# Mutating an antibody Fv against the CheA HPt domain

The target is the HPt domain of the chemotaxis protein CheA from Borreliella burgdorferi.

Target sequence: MEILDLENEELLGVFFEEAQNLVDILEENIMSLEDDPNNSDTIDEIFRAAHTLKGSSASLDMMELSDFTHIVEDVFDAIRDGKVNINNDLVDLLLSSLDVIKEMLALR

Starting Fv: VH: QVQLQESGPGLVKPSQTLSLTCSFSGFSIDDTDVAHGWIRQPSGKGLEWLAHIYAYGATDYNPSLKSRLTISKDTSKNQVSLKITSVTAADTAVYFCARIEKEFDSIPSWGQGTLVTVSS VL: DIQMTQSTSSLSASVGDRVTITCRASQSISGWLNWYQQKPGKAVKLLIYWASRLQSGVPSRFSGSGSGTDYTLTISSLQQEDFATYFCQQGSDLPFTFGQGTKLEIK

In silico complex, binder last:
Amino acid sequence: MEILDLENEELLGVFFEEAQNLVDILEENIMSLEDDPNNSDTIDEIFRAAHTLKGSSASLDMMELSDFTHIVEDVFDAIRDGKVNINNDLVDLLLSSLDVIKEMLALR
Amino acid sequence: QVQLQESGPGLVKPSQTLSLTCSFSGFSIDDTDVAHGWIRQPSGKGLEWLAHIYAYGATDYNPSLKSRLTISKDTSKNQVSLKITSVTAADTAVYFCARIEKEFDSIPSWGQGTLVTVSS
Amino acid sequence: DIQMTQSTSSLSASVGDRVTITCRASQSISGWLNWYQQKPGKAVKLLIYWASRLQSGVPSRFSGSGSGTDYTLTISSLQQEDFATYFCQQGSDLPFTFGQGTKLEIK
């Protein structure tokens, strides 16, 4: 029982390290959209990072994180399709939302 | 350099459990941003993704086979294993191990495959 | 599950020809589309990922394009070694699914 708990804690630690890296990628690329809002490579990087975090959090049954990153993925899919325009208000909202994600990751 | 080597039984009788092992070299199965798993191909048919396992131990399974599949890893041996219970002739296939790159959900590395035949 | 359809199961072409292989998804896969080459007795080889990015070590005569539900693989000048079966695969949603394959025969 205790050994299994320690192994689960170590495995979750690997996930949280990976998740923090993905959040850093999201933050850096979202910040860069303030200066270059139509950069398709940046938009694609955000989209892929959100997709990856959604998938990995769902695989661990972390559904609050998975649901949030699903929304981020949908927003950037709509941006790629030209249905949503990037502006400073959207960037600020996304960065504020990432702060909530960082808080969720820190509670683990 | 980077190599994926399947090991399997060749022949399995119906209703038994099929066990496969993949040995990886040139990288660690605990690398982040990747998963390791299995894909199969029945003779003359298409490819079917079965399962993969992450460095942190989470797993994803093809829902069509989920009740029969178990994927596991052994980090000390750098190996990933798959078990399929209650096999039938429909499980006869070439089985490939794979390294899945999660940024693109693409499969840049495949083993050469091992044939498993289910026959009485 | 997302179904991947390759409408052509077999193609014949000559060395030097331009060949196009198509793949359609049953719903938008938003660019999560990869192409593979399979030859008998060989490991499967990734050619194109993210719809249009060329995998390292793959000849530049291979290219990919498409968006939404419709994707293509193009071989600009067919070579003798390109005799193979080609598969598309979507990575948008689990389970990952593959097209049934297009066998390219070289005359």
């Amino acid at each position: 029982m205790e050994i299994l708990d320690l192994e689960n804690e170590e495995l979750l630690g690997v996930f949280f390290e990976e998740a923090q890296n993905l959040v850093d990628i999201l933050e850096e690329n979202i910040m860069s959209l303030e200066d270059d809002p139509n950069n398709s490579d940046t938009i694609d990087e955000i989209f892929r990072a959100a997709h990856t975090l959604k998938g990995s959090s769902a695989s661990l049954d972390m559904m609050e994180l998975s649901d949030f990153t699903h929304i981020v993925e949908d927003v950037f899919d709509a941006i790629r399709d030209g249905k949503v325009n990037i502006n400073n208000d959207l960037v600020d909202l996304l960065l504020s939302s990432l702060d909530v994600i960082k808080e969720m990751l820190a509670l683990r | 350099q980077v190599q994926l080597q399947e090991s399997g039984p060749g022949l399995v009788k119906p209703s038994q459990t099929l066990s496969l092992t993949c040995s990886f070299s040139g990288f660690s199965i605990d690398d982040t941003d990747v998963a390791h798993g299995w894909i199969r191909q029945p003779s003359g048919k298409g490819l079917e993704w079965l399962a993969h396992i992450y460095a942190y131990g989470a797993t994803d399974y093809n829902p069509s086979l989920k009740s029969r599949l178990t994927i596991s890893k052994d980090t000390s041996k750098n190996q990933v294993s798959l078990k399929i219970t209650s096999v039938t002739a429909a499980d006869t296939a070439v089985y490939f191990c794979a390294r899945i790159e999660k940024e693109f959900d693409s499969i840049p590395s495949w083993g050469q495959g091992t044939l498993v035949t289910v026959s009485s | 599950d997302i179904q991947m359809t390759q409408s052509t199961s077999s193609l014949s072409a000559s060395v030097g020809d331009r060949v196009t292989i198509t793949c359609r998804a049953s719903q938008s896969i938003s660019g999560w589309l990869n192409w593979y080459q399979q030859k008998p007795g060989k490991a499967v080889k990734l050619l194109i990922y993210w719809a249009s990015r060329l995998q390292s070590g793959v000849p530049s005569r291979f290219s990919g394009s498409g968006s939404g539900t419709d994707y293509t693989l193009t071989i600009s000048s067919l070579q003798q070694e390109d005799f193979a079966t080609y598969f598309c695969q979507q990575g948008s949603d689990l389970p990952f699914t593959f097209g049934q394959g297009t066998k390219l025969e070289i005359k």

The site is helical. At the start, the heavy chain covers a nonpolar patch of target Leu11, Val14, Phe15 and Leu60, while both chains gather around target Arg48 and His51. Binder residues are marked heavy or light, and unmarked residues belong to the target. Numbering runs sequentially along each chain and follows no antibody scheme. All structures and outcomes are computed, not measured, and real binding may differ.

## Heavy Thr32 to Asn

Heavy Thr32, in CDR-H1, only grazes Val14 and Glu18. Its mutation to Asn is likely a wash, and the starting design remains the running best. Asn grazes the same pair, so one small polar group seems as good as the other at this edge.

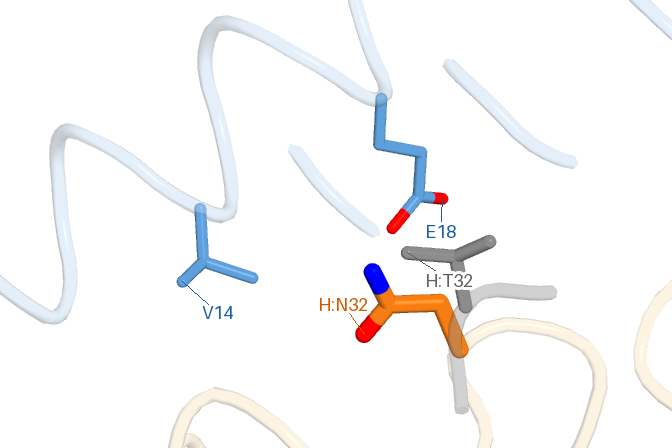
Heavy Thr32 to Asn near Val14 and Glu18, with the old side chain gray, the new one orange and target residues blue. In every panel, a dashed line is a polar contact in that particular model; the text counts only contacts that most of the models share.

## Heavy Tyr56 to Met

Heavy Tyr56, in CDR-H2, lies against Leu11, Val14, Phe15 and Leu60. With Met here, the design is likely a better binder and becomes the running best. Met keeps all but Leu60, and the pose shifts, bringing light Arg53 into a salt bridge with Asp44. A flexible nonpolar side chain may suit the patch while letting the Fv resettle.

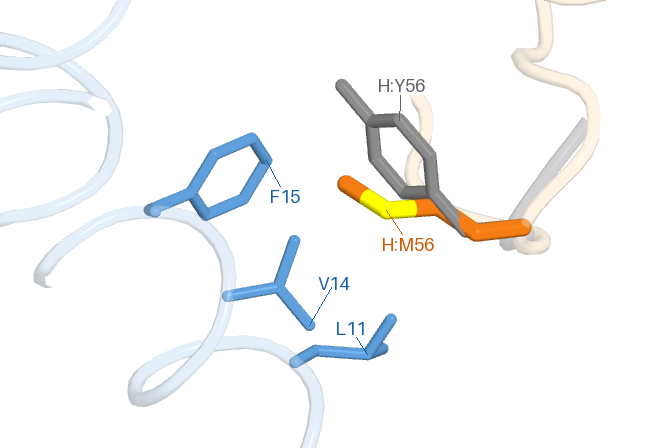
Heavy Tyr56 to Met near Leu11, Val14 and Phe15, with the old binder laid onto the new pose.

## Light Trp32 to Asp

Light Trp32, in CDR-L1, rests on Phe47, Arg48 and His51 and hydrogen-bonds to Glu73. For its mutation to Asp, the model expects binding to fall sharply. No reliable pose emerges, but a small carboxylate presumably cannot replace the broad face of an indole.

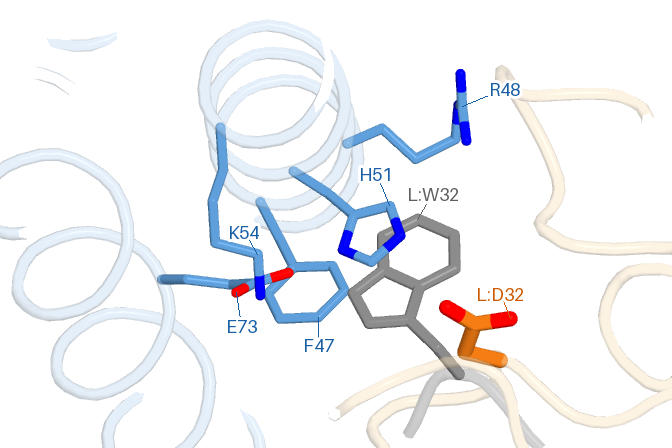
Light Trp32 to Asp, with Phe47, Arg48, His51 and Glu73.

## Heavy Lys102 to Gln, heavy Phe104 to Tyr and light Ser30 to Lys

In CDR-H3, heavy Lys102 brushes His51 and heavy Phe104 leans on Arg48. Light Ser30, in CDR-L1, has a backbone hydrogen bond with Arg80. The short version for Gln, Tyr and Lys, respectively: likely worse binding.

Heavy Gln102 makes little contact, heavy Tyr104 stays on Arg48, and light Lys30 adds a salt bridge to Asp74. Heavy Met56 loses Leu11 and Phe15, which may outweigh that gain, though no single mutation can be blamed.

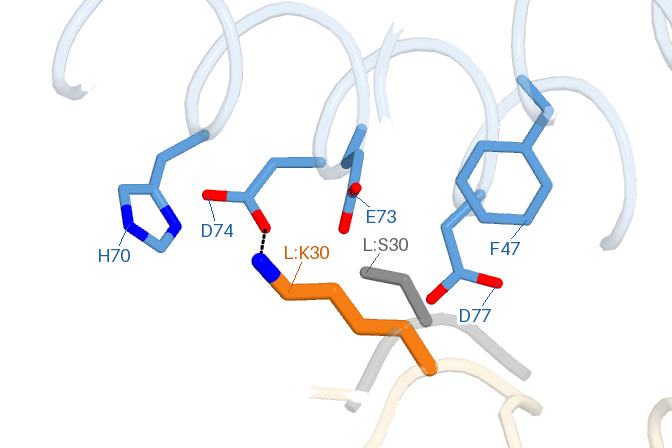
Light Ser30 to Lys near Glu73, Asp74 and Asp77.

## Heavy Ala58 to Tyr

Heavy Ala58, in CDR-H2, touches Phe15. When Tyr is modeled here, the complex is essentially unaffected, so Ala stays. Tyr contacts Leu11, Phe15 and Leu60 and hydrogen-bonds to the backbone of the first two. Heavy Met56 loses those same two, suggesting that the neighbors merely trade contacts.

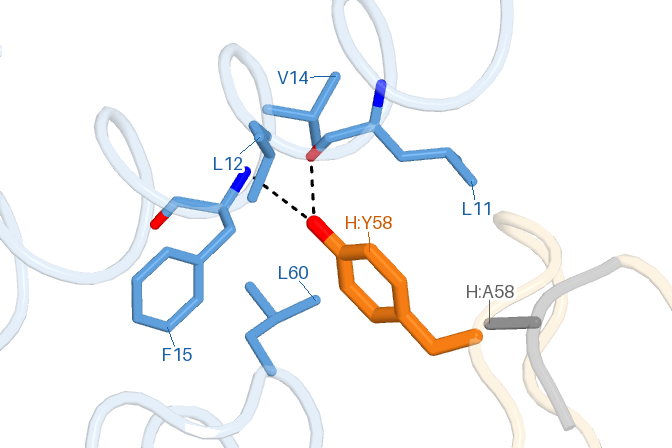
Heavy Ala58 to Tyr near Leu11, Phe15 and Leu60.

## Heavy Glu103 to Trp

Heavy Glu103, in CDR-H3, lies along Arg48 and forms a salt bridge with it. Its mutation to Trp is likely a setback. The indole reaches Leu22, Ile25, Arg48 and Ala49, but the added nonpolar contact apparently fails to repay the lost charge pair.

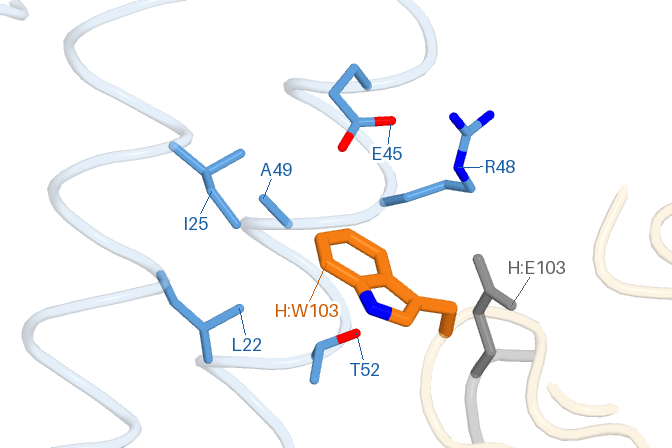
Heavy Glu103 to Trp near Leu22, Ile25, Arg48 and Ala49.

## Light Asp93 to Tyr

Light Asp93, in CDR-L3, hydrogen-bonds to His70. With Tyr here, the design is predicted, with some doubt, to be a poorer binder than the running best. The ring settles against Lys54 and His70 without that bond, and the heavy chain loses contacts with Leu11 and Phe15. Either loss could contribute.

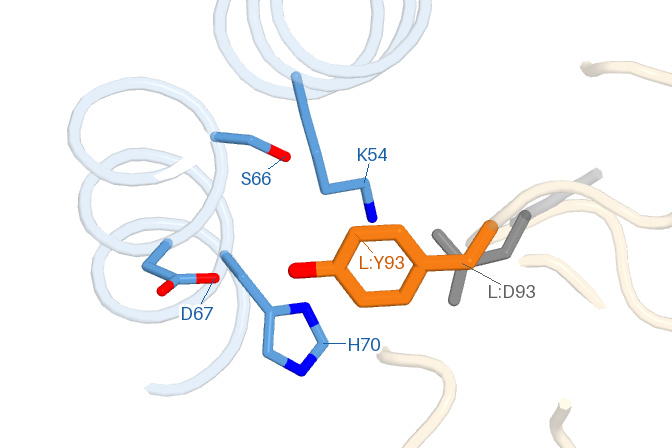
Light Asp93 to Tyr near Lys54 and His70.

## Heavy Val34 to Tyr

Heavy Val34, in CDR-H1, has no lasting contact with the target. For its mutation to Tyr, the model expects binding to fall steeply. Tyr makes none either, so direct contacts do not explain the result. Its bulk may disturb the neighboring loops, as heavy Met56 comes away from Leu11 and Phe15.

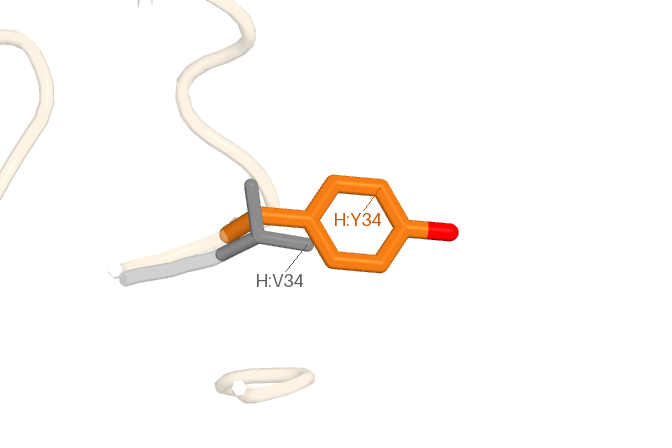
Heavy Val34 to Tyr, with no target residue close enough to draw.

## Light Trp32 to Gln

Light Trp32 spans Phe47, Arg48 and His51 and bonds to Glu73. The short version for its mutation to Gln: likely much worse binding. The Fv cannot be placed with confidence. Since a neutral amide fares as poorly as Asp, the missing aromatic surface is a likelier cause than charge.

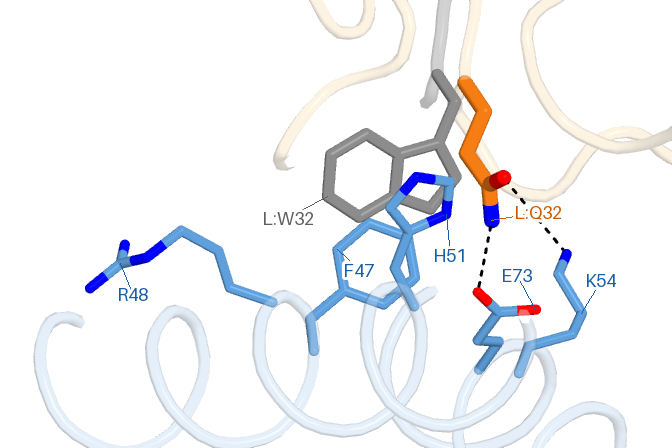
Light Trp32 to Gln, with Phe47, Arg48, His51 and Glu73.

## Heavy Ala58 to Met

Heavy Ala58 still touches only Phe15. When Met is modeled here, the complex is stabilized, and the running best now carries Met at heavy 56 and 58. The new side chain reaches Leu60, while hydrogen bonds form from heavy Asp60 to Ser59 and from light Ser28 to Asp77. These gains may outweigh heavy Met56 losing Phe15.

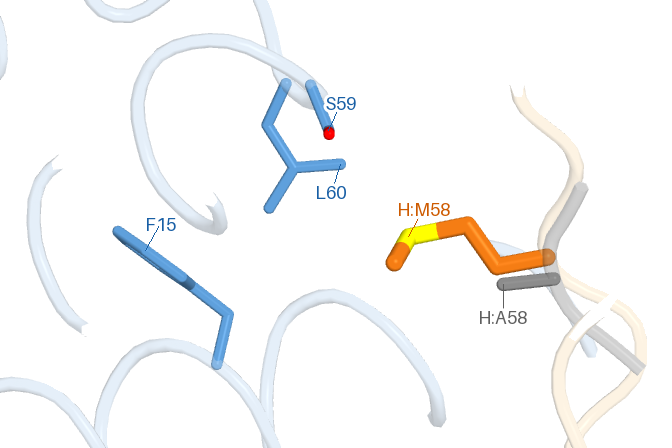
Heavy Ala58 to Met near Phe15, Ser59 and Leu60.

## Heavy His36 to Ser, heavy Met56 to Trp and heavy Met58 to Ala

Heavy His36, in CDR-H1, has no regular target partner, heavy Met56 touches Leu11 and Val14, and heavy Met58 touches Leu60. Mutating them to Ser, Trp and Ala, respectively, is likely a slight improvement, and this design becomes the running best.

The pose shifts. Heavy Trp56 covers Phe15, Glu18, Ser56 and Leu60 and hydrogen-bonds to Ser59, heavy Ala58 fits against Ser59 and Leu60, and heavy Lys102 gains a salt bridge to Glu18. Heavy Ser36 stays out of contact. The indole's wide reach is a plausible reason, but the gain belongs to the three mutations together.

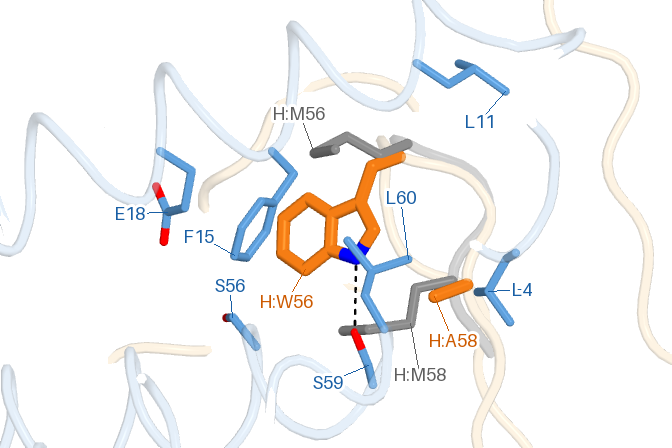
Heavy Met56 to Trp and heavy Met58 to Ala near Phe15, Glu18, Ser59 and Leu60, with the old binder laid onto the new pose.

## Heavy Ala58 to Phe, light Trp32 to Thr and light Trp50 to Tyr

Heavy Ala58 meets Ser59 and Leu60, and light Trp32 meets Phe47, Arg48 and His51. Light Trp50, in CDR-L2, covers Asp44, Phe47, Arg48 and Arg80. With Phe, Thr and Tyr in their places, the design is likely a far poorer binder than the running best. Its pose is too uncertain to read. Losing light Trp32 could suffice, given the earlier replacements, so the other mutations cannot be judged.

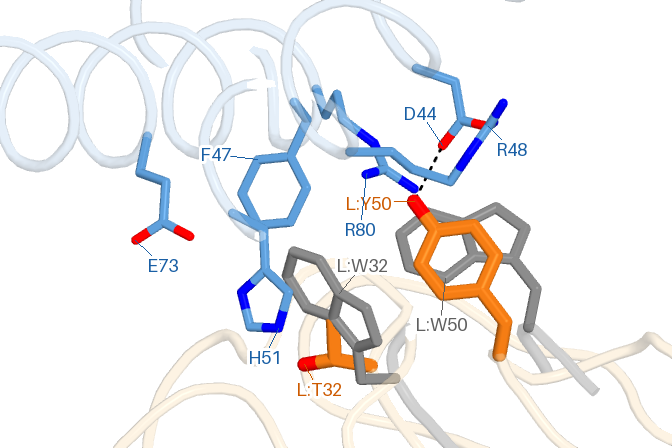
Light Trp50 to Tyr and light Trp32 to Thr, with Asp44, Phe47, Arg48, His51 and Arg80.

## Heavy Tyr54 to Gln

Heavy Tyr54, in CDR-H2, sits against Ser59. For its mutation to Gln, the model expects binding to fall. Gln finds no steady partner, the pose shifts, and heavy Trp56 leaves Phe15 and Glu18. The Tyr ring may help hold this loop in position.

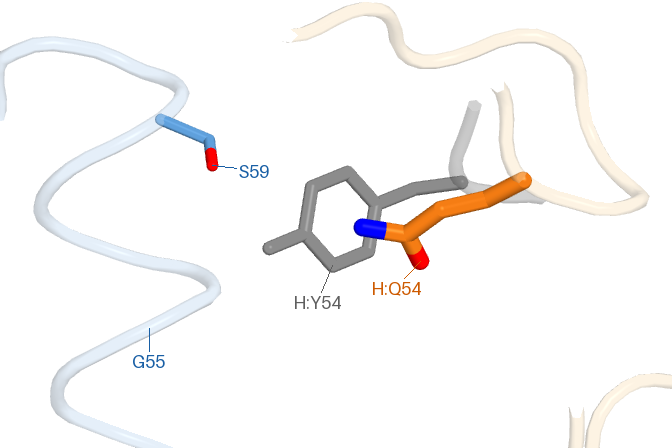
Heavy Tyr54 to Gln near Gly55 and Ser59.

## Heavy Asp105 to Leu

Heavy Asp105, in CDR-H3, hydrogen-bonds to His51. The short version for its mutation to Leu: likely worse binding. Leu only skims His51. It is similar in size to Asp but offers the imidazole no polar partner, which probably accounts for the loss.

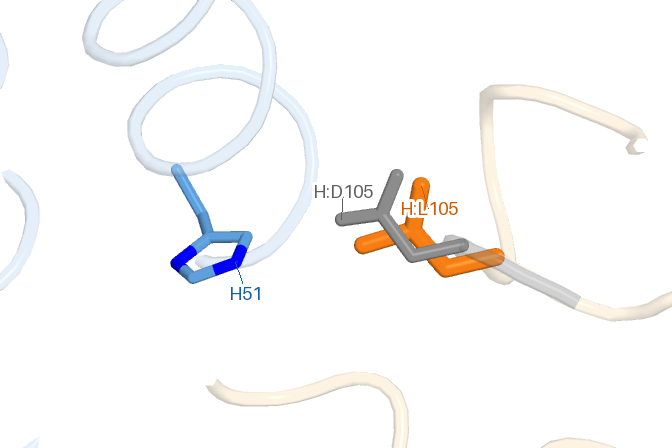
Heavy Asp105 to Leu beside His51.

## Heavy Phe104 to Tyr

Heavy Phe104 lies against Arg48. When Tyr alone is modeled here, the complex is about as stable as before, and Phe stays. The ring keeps its contact, and the hydroxyl seems to add nothing. This hints that the same mutation was not the liability in the earlier triple, although the background differs.

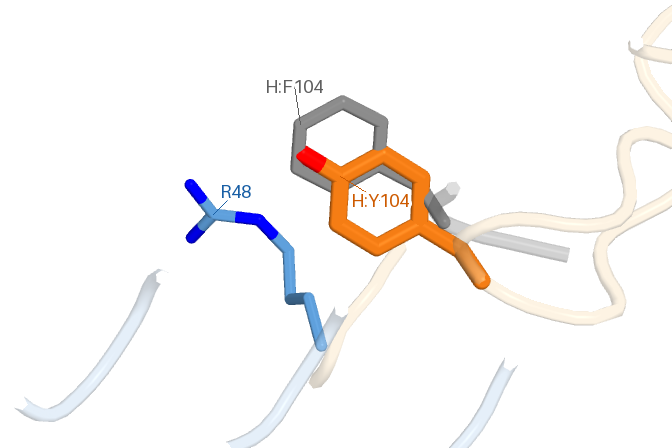
Heavy Phe104 to Tyr beside Arg48.

## Heavy Glu103 to Asp, light Ser30 to Asn and light Arg53 to Gln

Heavy Glu103 pairs with Arg48, while light Ser30 touches Phe47 and bonds to Asp77 and Arg80. Light Arg53, in CDR-L2, sits near the like charge of Arg48. Mutating them to Asp, Asn and Gln, respectively, is likely a wash, and none is kept.

Heavy Asp103 preserves the salt bridge and adds a hydrogen bond to Thr52. Light Asn30 bonds to Asp74 and touches Asp77, and light Gln53 makes no steady contact. Any relief from repulsion may be offset as light Trp32 loses Arg48.

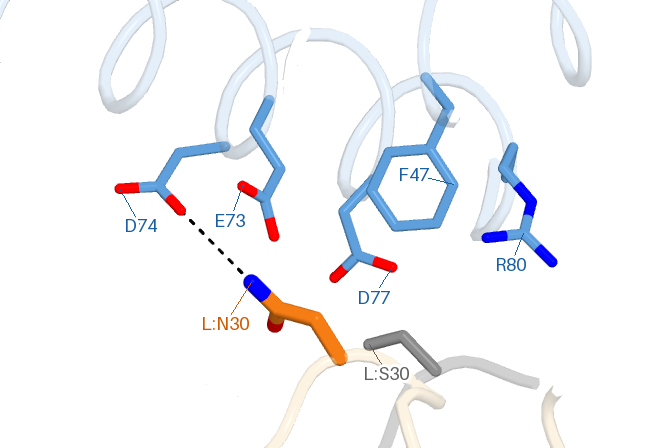
Light Ser30 to Asn near Phe47, Asp74, Asp77 and Arg80.

## Heavy Ala58 to Lys

Heavy Ala58 nestles against Ser59 and Leu60. For its mutation to Lys, the model expects binding to fall greatly. Lys touches Phe15 and Ser59 and bonds to the latter's backbone, while heavy Tyr54 loses Ser59. Tyr and Met were accommodated here beside heavy Met56, so the cost may come from a charge at the nonpolar patch, or from crowding beside heavy Trp56.

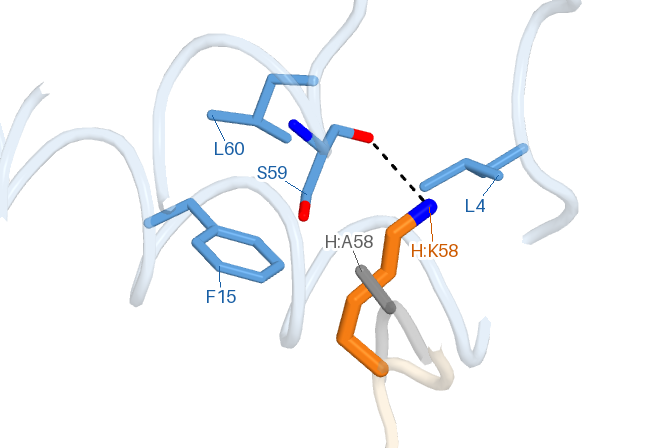
Heavy Ala58 to Lys near Phe15, Ser59 and Leu60.

## Heavy Ser36 to His, heavy Lys102 to Arg and light Ser30 to Arg

Heavy Ser36 has no steady target partner, heavy Lys102 engages Glu18 and Thr52, and light Ser30 meets Phe47, Asp77 and Arg80. The short version for His, Arg and Arg, respectively: likely no change, so the running best stands.

Heavy His36 makes no lasting contact, and heavy Arg102 keeps the Glu18 salt bridge but loses Thr52. Light Arg30 gains salt bridges to Glu73 and Asp74 while approaching the like charge of Lys54. Gains and costs may cancel.

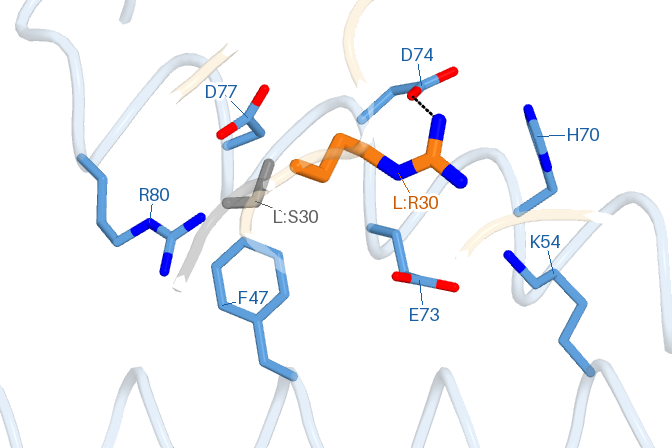
Light Ser30 to Arg near Lys54, Glu73, Asp74 and Asp77.

## Heavy Trp56 to His

Heavy Trp56 covers Phe15, Glu18, Ser56 and Leu60 and bonds to Ser59. When His is modeled here, the complex is strongly destabilized. His touches Val14, Phe15 and Leu60 but lacks the hydrogen bond. Since Met also served without that bond, the smaller, more polar ring probably offers the patch too little nonpolar surface.

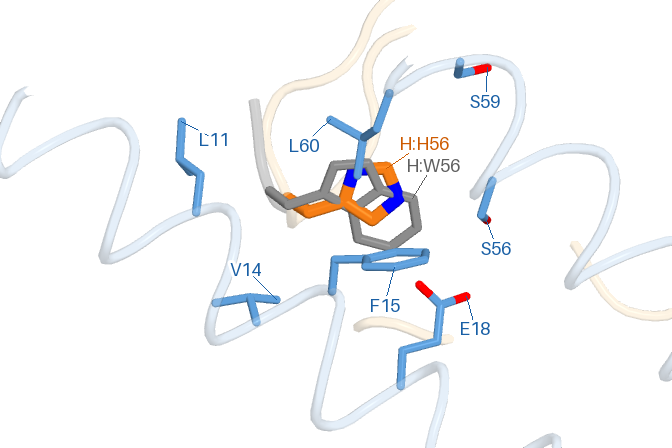
Heavy Trp56 to His near Val14, Phe15, Glu18, Ser59 and Leu60.

## The resulting design

The overall best is the design that introduces heavy Trp56. With heavy 58 back at Ala, it differs from the start only by heavy His36 to Ser and heavy Tyr56 to Trp. It is predicted to bind far better than the starting Fv, with moderate confidence in its interface.

Final Fv: VH: QVQLQESGPGLVKPSQTLSLTCSFSGFSIDDTDVASGWIRQPSGKGLEWLAHIYAWGATDYNPSLKSRLTISKDTSKNQVSLKITSVTAADTAVYFCARIEKEFDSIPSWGQGTLVTVSS VL: DIQMTQSTSSLSASVGDRVTITCRASQSISGWLNWYQQKPGKAVKLLIYWASRLQSGVPSRFSGSGSGTDYTLTISSLQQEDFATYFCQQGSDLPFTFGQGTKLEIK

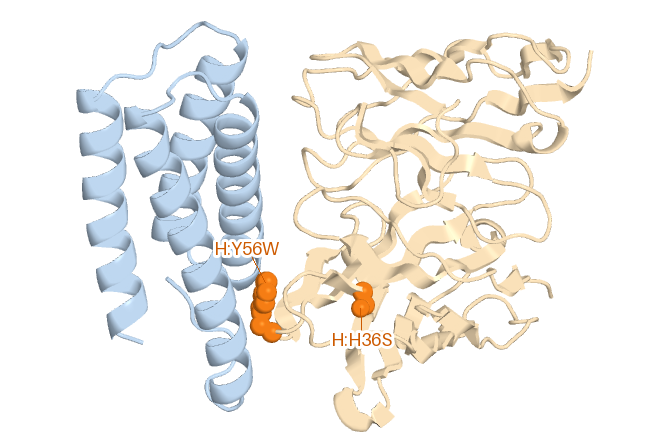
The whole final complex, with the target pale blue, the binder pale orange and side chains that differ from the start as orange spheres.

## What this target wants

The predictions favor two anchors. One is light Trp32 against Phe47, Arg48 and His51, flanked by light Trp50, which is never varied alone. The other is a large, mostly nonpolar side chain at heavy 56 on the patch around Phe15, supported by the ring of heavy Tyr54. Heavy 58 does well with an uncharged residue, Met beside heavy Met56 or Ala beside heavy Trp56.

Between the anchors, the predictions favor an acid at heavy 103 and an aromatic ring at heavy 104 for Arg48, and a hydrogen-bonding Asp at heavy 105 for His51. They argue against smaller polar residues at either anchor, Lys at heavy 58, a bulky ring at heavy 34, and trading polar partnerships for nonpolar bulk. Designs that add salt bridges from light 30 to the target's acidic rim show no net predicted gain.